Mutating a nanobody against a response regulator receiver domain

The target was a response regulator receiver domain-containing protein from Flavobacteriaceae.

Target sequence: MKKLQQYIVVDDDRTNNLICEYVIKDWDPQARVQLFLEPELALKNIEENHKDFGFPVLLFLDVNMPSMSGWEFLDIFKTFDDDIKKSFVIYILTSSTEDFSREAEEYPFVSGFLSKPLKKKYLENIELEMEAISE

Starting nanobody, numbered sequentially along its chain: QVQLVETGGGLVQPGGSLRLSCTASGFTISISSMHWVRQAPGKGLEWLSGIDGLEPFTFYADSVKGRFTISRDNAKNTLYLQMNSLQPDDTAVYFCAKSLLGGFMGGLAYWGQGTQVTVSS

Predicted complex (target, then binder):
């Protein structure tokens, strides 16, 4: 039996967070979705509550956030215990067309870069890739 | 079955150009994160370039930025690396690789056999 997937969205843009929730719930009505406007609260929630999440946890992370960039978020996230980090599949979700080559090298645990808005086709491909790993 | 086959290597003079090809089977490259990696004689693996599957972001190591271009032809299920201004220190075996879950360097799960590029006068 497939475990219910857990989704976390971290973005200071309330509209994007609501779009993500809508797309995810339309894709999987049973999904557990947590939305964070404040990256600091997301980090605290992850560190304190990760054992209550399912495995794996899909994290959609914005880059350009005023209090803490997505990169600063990842700098803190990478200091967490390995059992926390291993539970997460991380995608950068961005409207930026910036060259992220250095970040791709610096953060090799990031699974990919996606353009806003979140699309159902992204979720379809992620599921296919997860199935390939399980086999 | 996932397979990757690199072609297009060879001997080229300094300043020259080559285009490497990587033909994929068993999966669709248009939705996959694909990468080029090289190994120079006596050296470790060096990641060169990547292209994201779903939204085609392209990524380059500083050592090749401006000289190498990654691209793909989805109709032919083929990945390319255009290499310009080649120098002797570009001499290496060049590998095509596929990540799982769209990951970069740390998640490269499927590799081709490699193609030799030699830059020498």
């Amino acid at each position: 039996m497939k475990k219910l997937q857990q989704y976390i969205v971290v973005d200071d843009d309330r509209t994007n967070n609501l779009i993500c929730e809508y797309v995810i719930k339309d894709w999987d009505p049973q999904a557990r979705v947590q939305l964070f406007l404040e990256p600091e609260l997301a980090l605290k929630n992850i560190e304190e509550n990760h054992k209550d999440f399912g495995f794996p946890v899909l994290l959609f992370l914005d880059v350009n956030m005023p209090s803490m960039s997505g990169w600063e978020f990842l700098d803190i996230f990478k200091t967490f215990d390995d059992d926390i980090k291993k539970s997460f599949v991380i995608y950068i979700l961005t409207s930026s067309t910036e060259d992220f080559s250095r970040e791709a090298e610096e953060y090799p645990f990031v699974s990919g870069f996606l353009s806003k808005p979140l699309k159902k086709k992204y979720l379809e491909n992620i599921e296919l890739e997860m199935e390939a790993i399980s086999e | 079955q996932v397979q990757l086959v690199e072609t297009g290597g060879g001997l080229v003079q300094p300043g020259g150009s080559l285009r490497l090809s990587c033909t994929a089977s068993g999966f669709t490259i248009s939705i996959s994160s694909m990468h080029w990696v090289r190994q120079a004689p006596g050296k470790g693996l060096e990641w060169l370039s990547g292209i994201d599957g779903l939204e085609p972001f392209t990524f380059y190591a500083d050592s090749v930025k401006g000289r190498f271009t990654i691209s793909r032809d989805n109709a032919k299920n083929t990945l390319y690396l255009q290499m310009n201004s080649l120098q002797p220190d570009d001499t290496a075996v060049y590998f095509c690789a596929k990540s799982l879950l769209g990951g970069f360097m740390g998640g490269l799960a499927y590799w081709g056999q490699g193609t030799q590029v030699t830059v020498s006068s």

Every structure and effect on binding described here was computed, not measured in an experiment.

The first candidate was I31V/D52F/L101F. Binder I31 in CDR1 had touched target N125, D52 in CDR2 had hydrogen-bonded to the backbone of target F113, and L101 in CDR3 had rested on target V89, E129, M130 and I133. Predicted binding stayed about level, so the starting design remained the reference. F52 lay against target G112 and F113 without the hydrogen bond, perhaps an even exchange, although the three mutations could have offset one another.

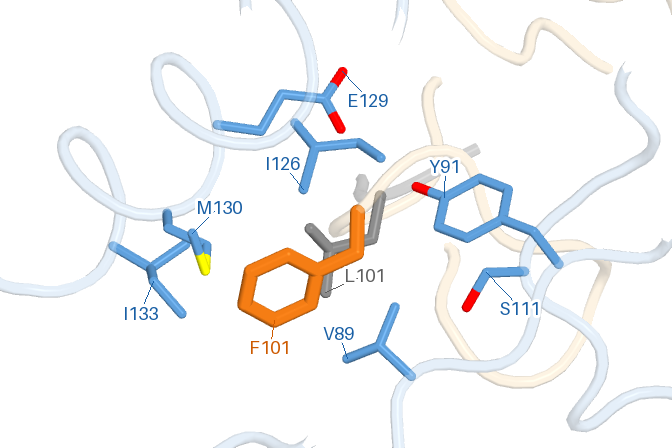
L101F, with the old side chain in gray, the new one in orange, and target residues including V89, M130 and I133 in blue. Only one of the repeated predictions is pictured each time, with dashes for its possible hydrogen bonds; the description keeps to bonds found in a majority of the models.

Next came F57R/M105L. Binder F57 in CDR2 had contacted target F113 and L114, and M105 in CDR3 had contacted target E105. The modelled complex became more stable, and this candidate became the reference. R57 still lay against target F113 and added hydrogen bonds to S115 and the backbones of S96 and F113. L105 touched target A104, E105 and P108, forming a backbone hydrogen bond with P108. Arginine's long stem and hydrogen-donating tip plausibly suited this partly polar patch, but neither mutation was tested alone.

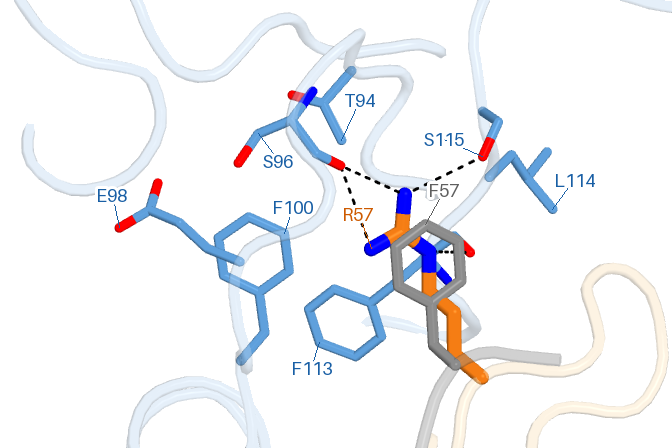
F57R beside target S96, F100, F113 and S115.

R57F/L105R changed the same two binder residues, which now met the target around F113 and P108. Predicted affinity worsened. F57 returned to target F113 and L114 without arginine's hydrogen bonds, while R105 only grazed target E105 and P108. Binder G106 also lost a backbone bond to target P108, so either site could have contributed.

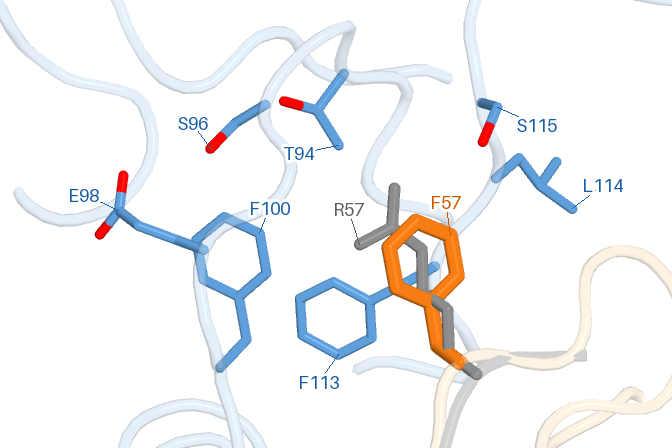
R57F beside target S96, F113, L114 and S115.

I31T/L101F replaced the binder isoleucine lying on target N125 and L128 and the leucine lying on target E129, M130 and I133. With these mutations, predicted binding went down. F101 reached more of the target, but T31 made only faint contact, and the salt bridge from binder K98 to target E129 disappeared. A smaller, polar threonine may have covered the target helix poorly.

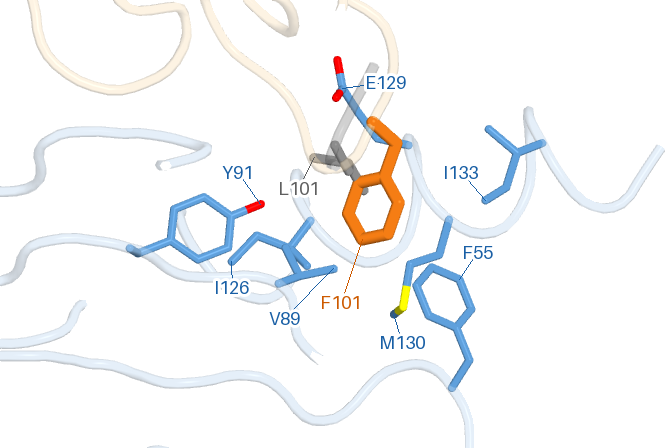
L101F among target V89, I126, E129, M130 and I133.

R57F/L105F exchanged the binder arginine bonded to target S96, F113 and S115, and the leucine beside target A104, E105 and P108. The complex was predicted to be less stable. The arginine's hydrogen bonds vanished, and F105 kept target A104 and E105 but lost P108. The likely cost was the loss of polar bonds at both sites.

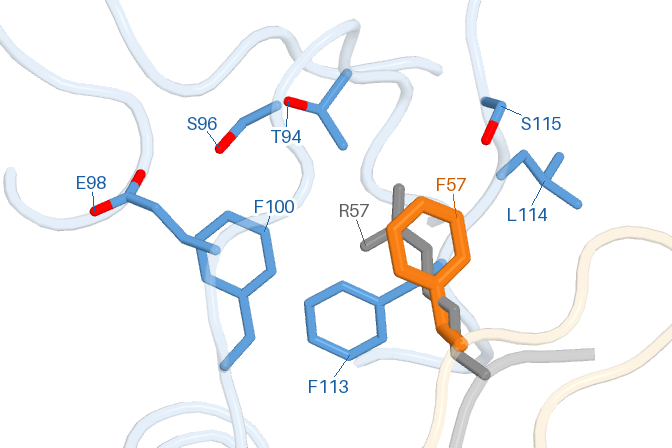
R57F near target S96, F100, F113 and L114.

L101F was then tried alone, at the binder leucine touching target E129, M130 and I133. Computed affinity was roughly maintained, and the reference stood. The ring added target V89 and I126, but backbone hydrogen bonds to target S111 and V110 were lost, possibly cancelling the gain. This suggested that I31T, alone or in combination, had caused the decline of I31T/L101F.

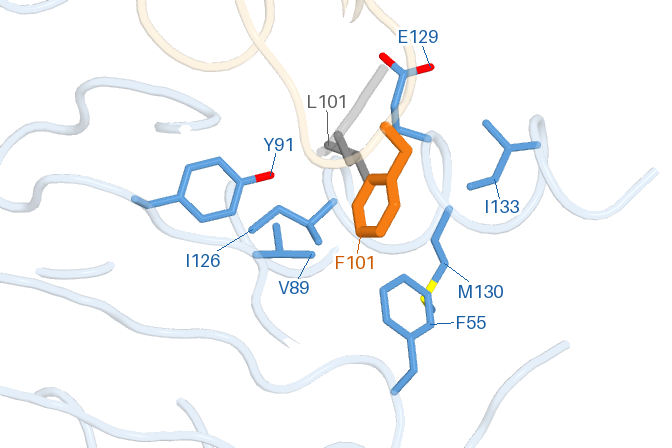
L101F with target V89, I126, M130 and I133 around it.

In F59N/L105F, binder F59 in CDR2 had sat against target F100, S101, A104 and F113, and binder L105 against target A104, E105 and P108. Predicted binding fell sharply. No reliable arrangement of the complex emerged, so new contacts could not be read. Small, polar asparagine was probably a poor substitute for a ring among aromatic neighbours, though L105F may have shared the blame.

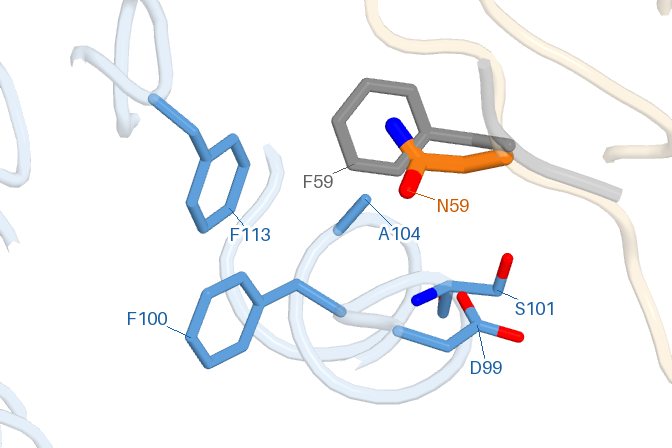
F59N beside target F100, S101, A104 and F113.

F59H/G103I/L105F altered those two positions along with binder G103 in CDR3, which had brushed target residues P108 to S111. The modelled complex became less stable. H59 kept the old ring's partners, but I103 met target K86, F105 had no consistent contact, and binder F104 lost backbone bonds to target P108 and V110. Added bulk may have disturbed the way CDR3 followed this target loop.

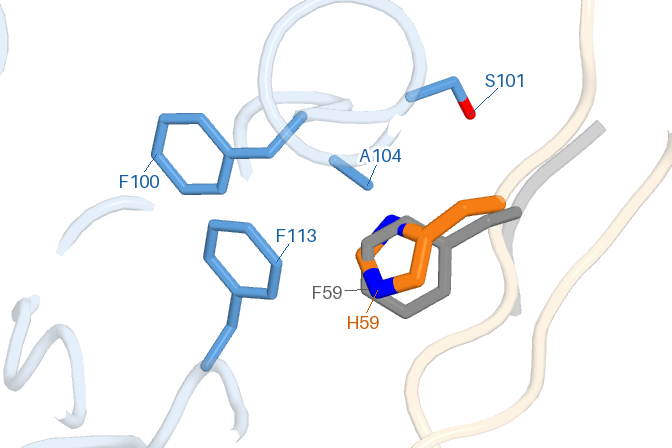
F59H beside target F100, S101, A104 and F113.

G106L put a side chain on the CDR3 glycine whose backbone bonded to target P108. Predicted affinity was about the same, and the mutation was not kept. L106 preserved the bond and leaned on target P108 and F109, while binder F104 lost contact with target S111. The gain and the loss apparently balanced.

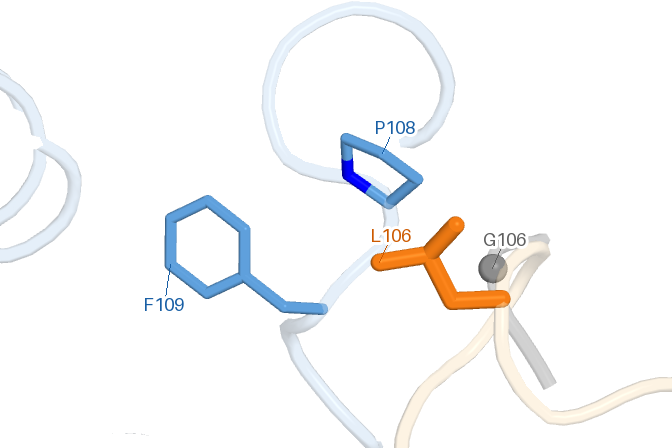
G106L next to target P108 and F109.

F59L/L101H/G106Q changed the binder ring beside target F100 and F113, the leucine on target M130 and I133, and the glycine bonded to target P108. Computed binding went down. L59 no longer reached target A104 or F113, H101 put a polar ring among target V89, M130 and I133, and Q106 kept the backbone bond. Poorer hydrophobic packing at the first two sites was a reasonable explanation.

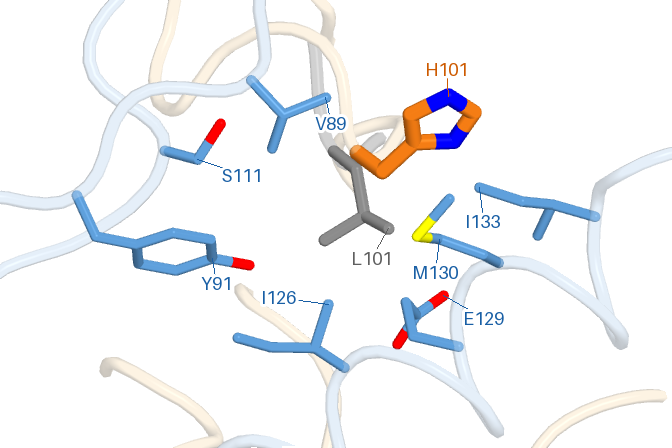
L101H among target V89, S111, M130 and I133.

L54E placed a negative charge in CDR2, where leucine had touched target Y91, L114, N125 and I126. The complex was predicted to be more stable, and the mutation entered the reference. E54 left those partners for a salt bridge with target K121, and binder E55 gained a hydrogen bond to target S115. These polar interactions seemed to outweigh the lost packing.

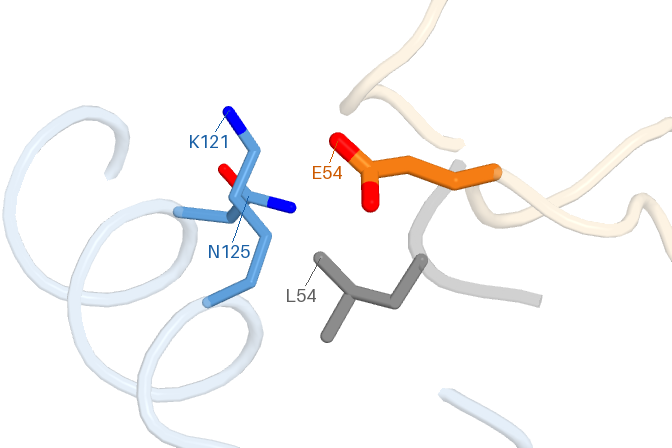
L54E near target K121 and N125, with the old binder laid onto the new pose.

I31L/R57S/K98R involved the binder isoleucine on target N125 and L128, the arginine bonded to target S96 and S115, and the CDR3 lysine paired with target E129. Predicted affinity worsened greatly, and the binder could not be placed with confidence. Serine was probably too short to replace arginine's bonds, but its effect could not be separated from the others.

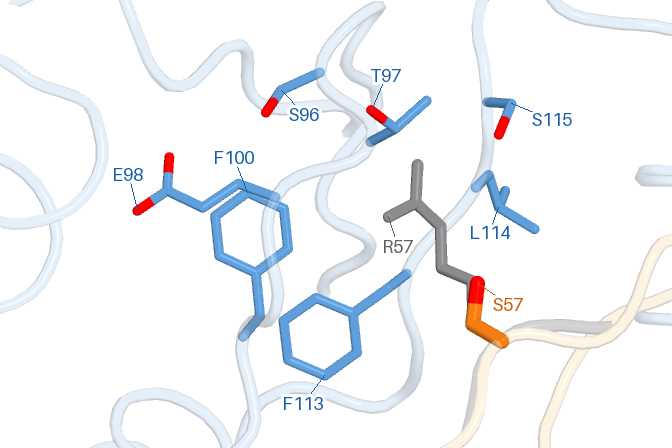
R57S near target S96, F113 and S115, with the variant laid onto the earlier design's pose.

In I31P/T58N/S99N, binder I31 had rested on target N125 and L128, T58 in CDR2 had skimmed target D99 and S101, and S99 in CDR3 had skimmed target E129. The modelled complex lost stability. P31 retained only target N125, and both asparagines stayed marginal. Binder E55 traded its bond to target S115 for a salt bridge with target K119. Proline may have constrained CDR1, but the contacts gave no clear cause.

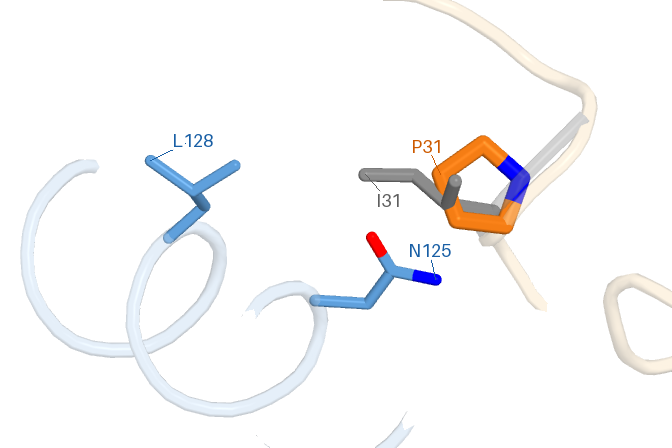
I31P next to target N125 and L128.

G106R again replaced the binder glycine bonded to the backbone of target P108. Predicted binding dropped. R106 lay against target P108 and F109, as leucine had, but the backbone bond was gone. Because leucine had kept that bond and been tolerated, its loss or the new charge was a likelier cause than simply having a side chain.

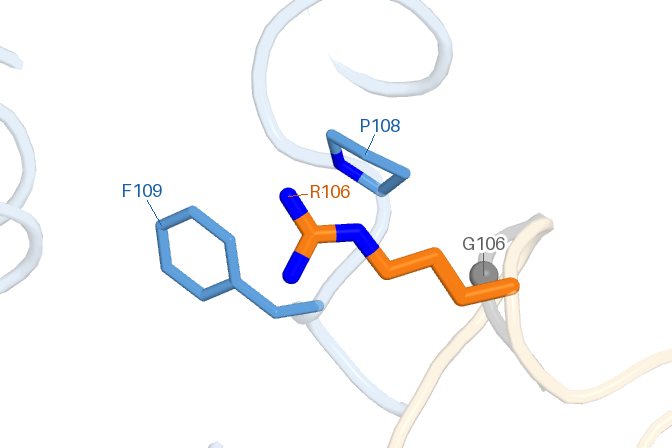
G106R next to target P108 and F109.

D52Q/E54L/L101F changed the binder aspartate bonded to target F113, the glutamate paired with target K121, and the leucine on target V89, E129, M130 and I133. Computed affinity improved, making this the reference. Q52 kept the bond to target F113 while also lying against it and G112. L54 touched target K121, Y122 and N125, and F101 extended to target F55, P56 and I126. Broader packing may have repaid the lost salt bridges to target K121 and E129. Since L101F alone had been neutral and glutamate had beaten leucine at position 54, D52Q or the combination was the likely source, though no candidate isolated it.

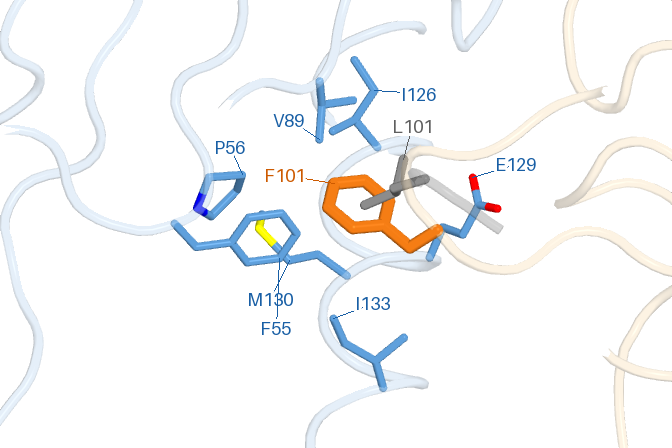
L101F among target F55, P56, V89, I126, M130 and I133.

F59W/L105F enlarged the binder ring on target F100, S101, A104 and F113, and the leucine on target A104, E105 and P108. Predicted binding went down steeply. Both new residues kept those partners, although binder R57 lost its bond to target S96. Crowding was possible, but the contacts did not explain so large a fall.

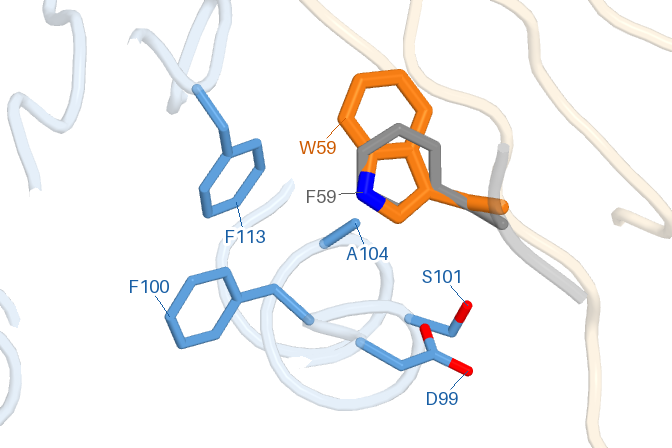
F59W beside target F100, S101, A104 and F113.

S99H/G102H altered two small CDR3 residues, a serine that grazed target E129 and a glycine whose backbone bonded to target S111. The computed complex was less stable. The binder shifted, with H99 bonding to the backbone of target P108 and H102 meeting target F55 and I133. Binder F101 lost target F55 and P56, suggesting that H102 competed for the same surface.

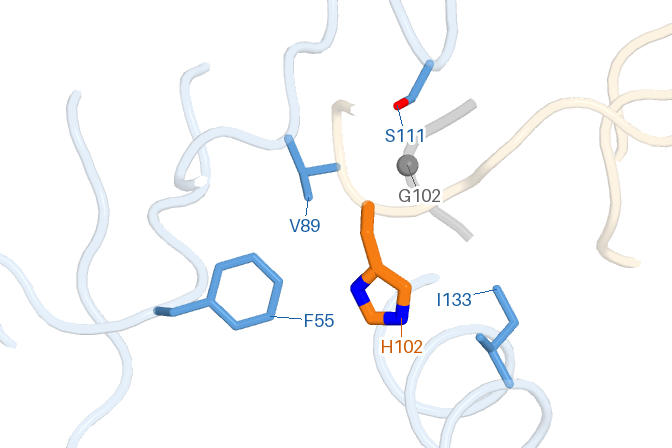
G102H near target F55, V89, S111 and I133.

Q52M/G102V/L105F replaced the binder glutamine bonded to target F113, the glycine bonded to target S111, and the leucine on target A104, E105 and P108. Predicted affinity worsened markedly. Both hydrogen bonds disappeared and the binder moved, bringing V102 to target F55 and F105 to target D82 and K85. Methionine could not donate glutamine's bond, and the bulkier CDR3 probably no longer fitted its former site.

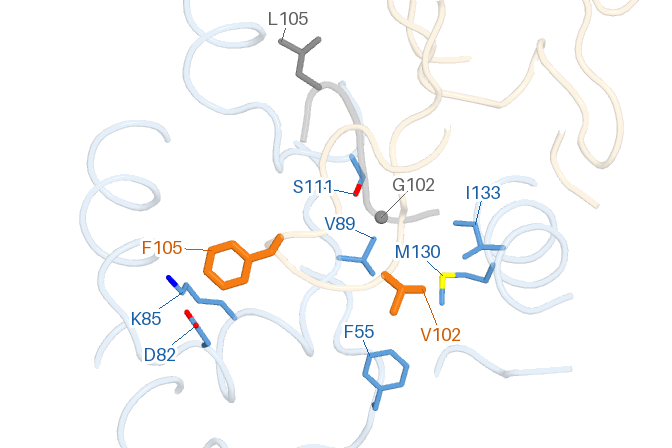
G102V and L105F with target F55, D82, K85 and S111.

The best design was the reference produced by D52Q/E54L/L101F. It differed from the start by D52Q/F57R/L101F/M105L and was predicted to bind far better, with a confidently modelled interface.

Final sequence: QVQLVETGGGLVQPGGSLRLSCTASGFTISISSMHWVRQAPGKGLEWLSGIQGLEPRTFYADSVKGRFTISRDNAKNTLYLQMNSLQPDDTAVYFCAKSLFGGFLGGLAYWGQGTQVTVSS

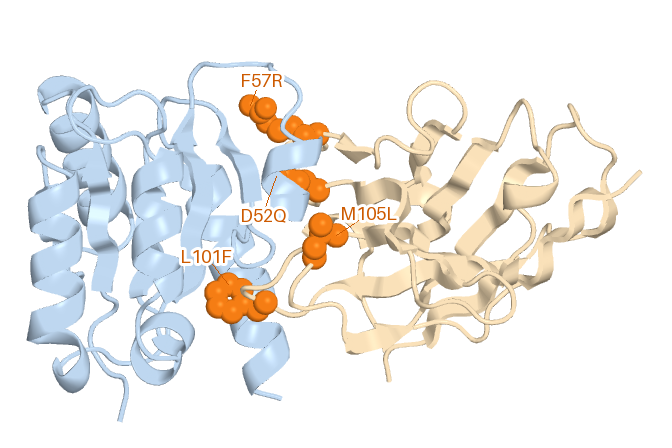
The whole final complex, with the target in pale blue, the binder in pale orange and the side chains that differ from the start as orange spheres.

The predictions favored an interface carried by CDR2 and CDR3, supported by framework salt bridges from binder D62 and K65 to target R102 and D99. In CDR2, they favored side chains that could both pack and donate hydrogen bonds around target F113, namely Q52 and R57, together with phenylalanine at 59. Binder position 54 could meet target K121 through either glutamate or leucine, with glutamate ahead in the only direct comparison. In CDR3, they favored leucine or phenylalanine at 101 for the hydrophobic patch of target V89, M130 and I133, leucine at 105, and glycines that let the backbone approach target P108 and S111.

The predictions argued against replacing binder I31 with threonine or proline, removing R57 or F59, enlarging G102 or G103, and putting phenylalanine or arginine at 105, although all of these were tested only in combinations. Arginine at 106 was unfavorable on its own. Extra contact was not enough by itself, and it appeared most useful when hydrogen bonds to the target's backbone survived.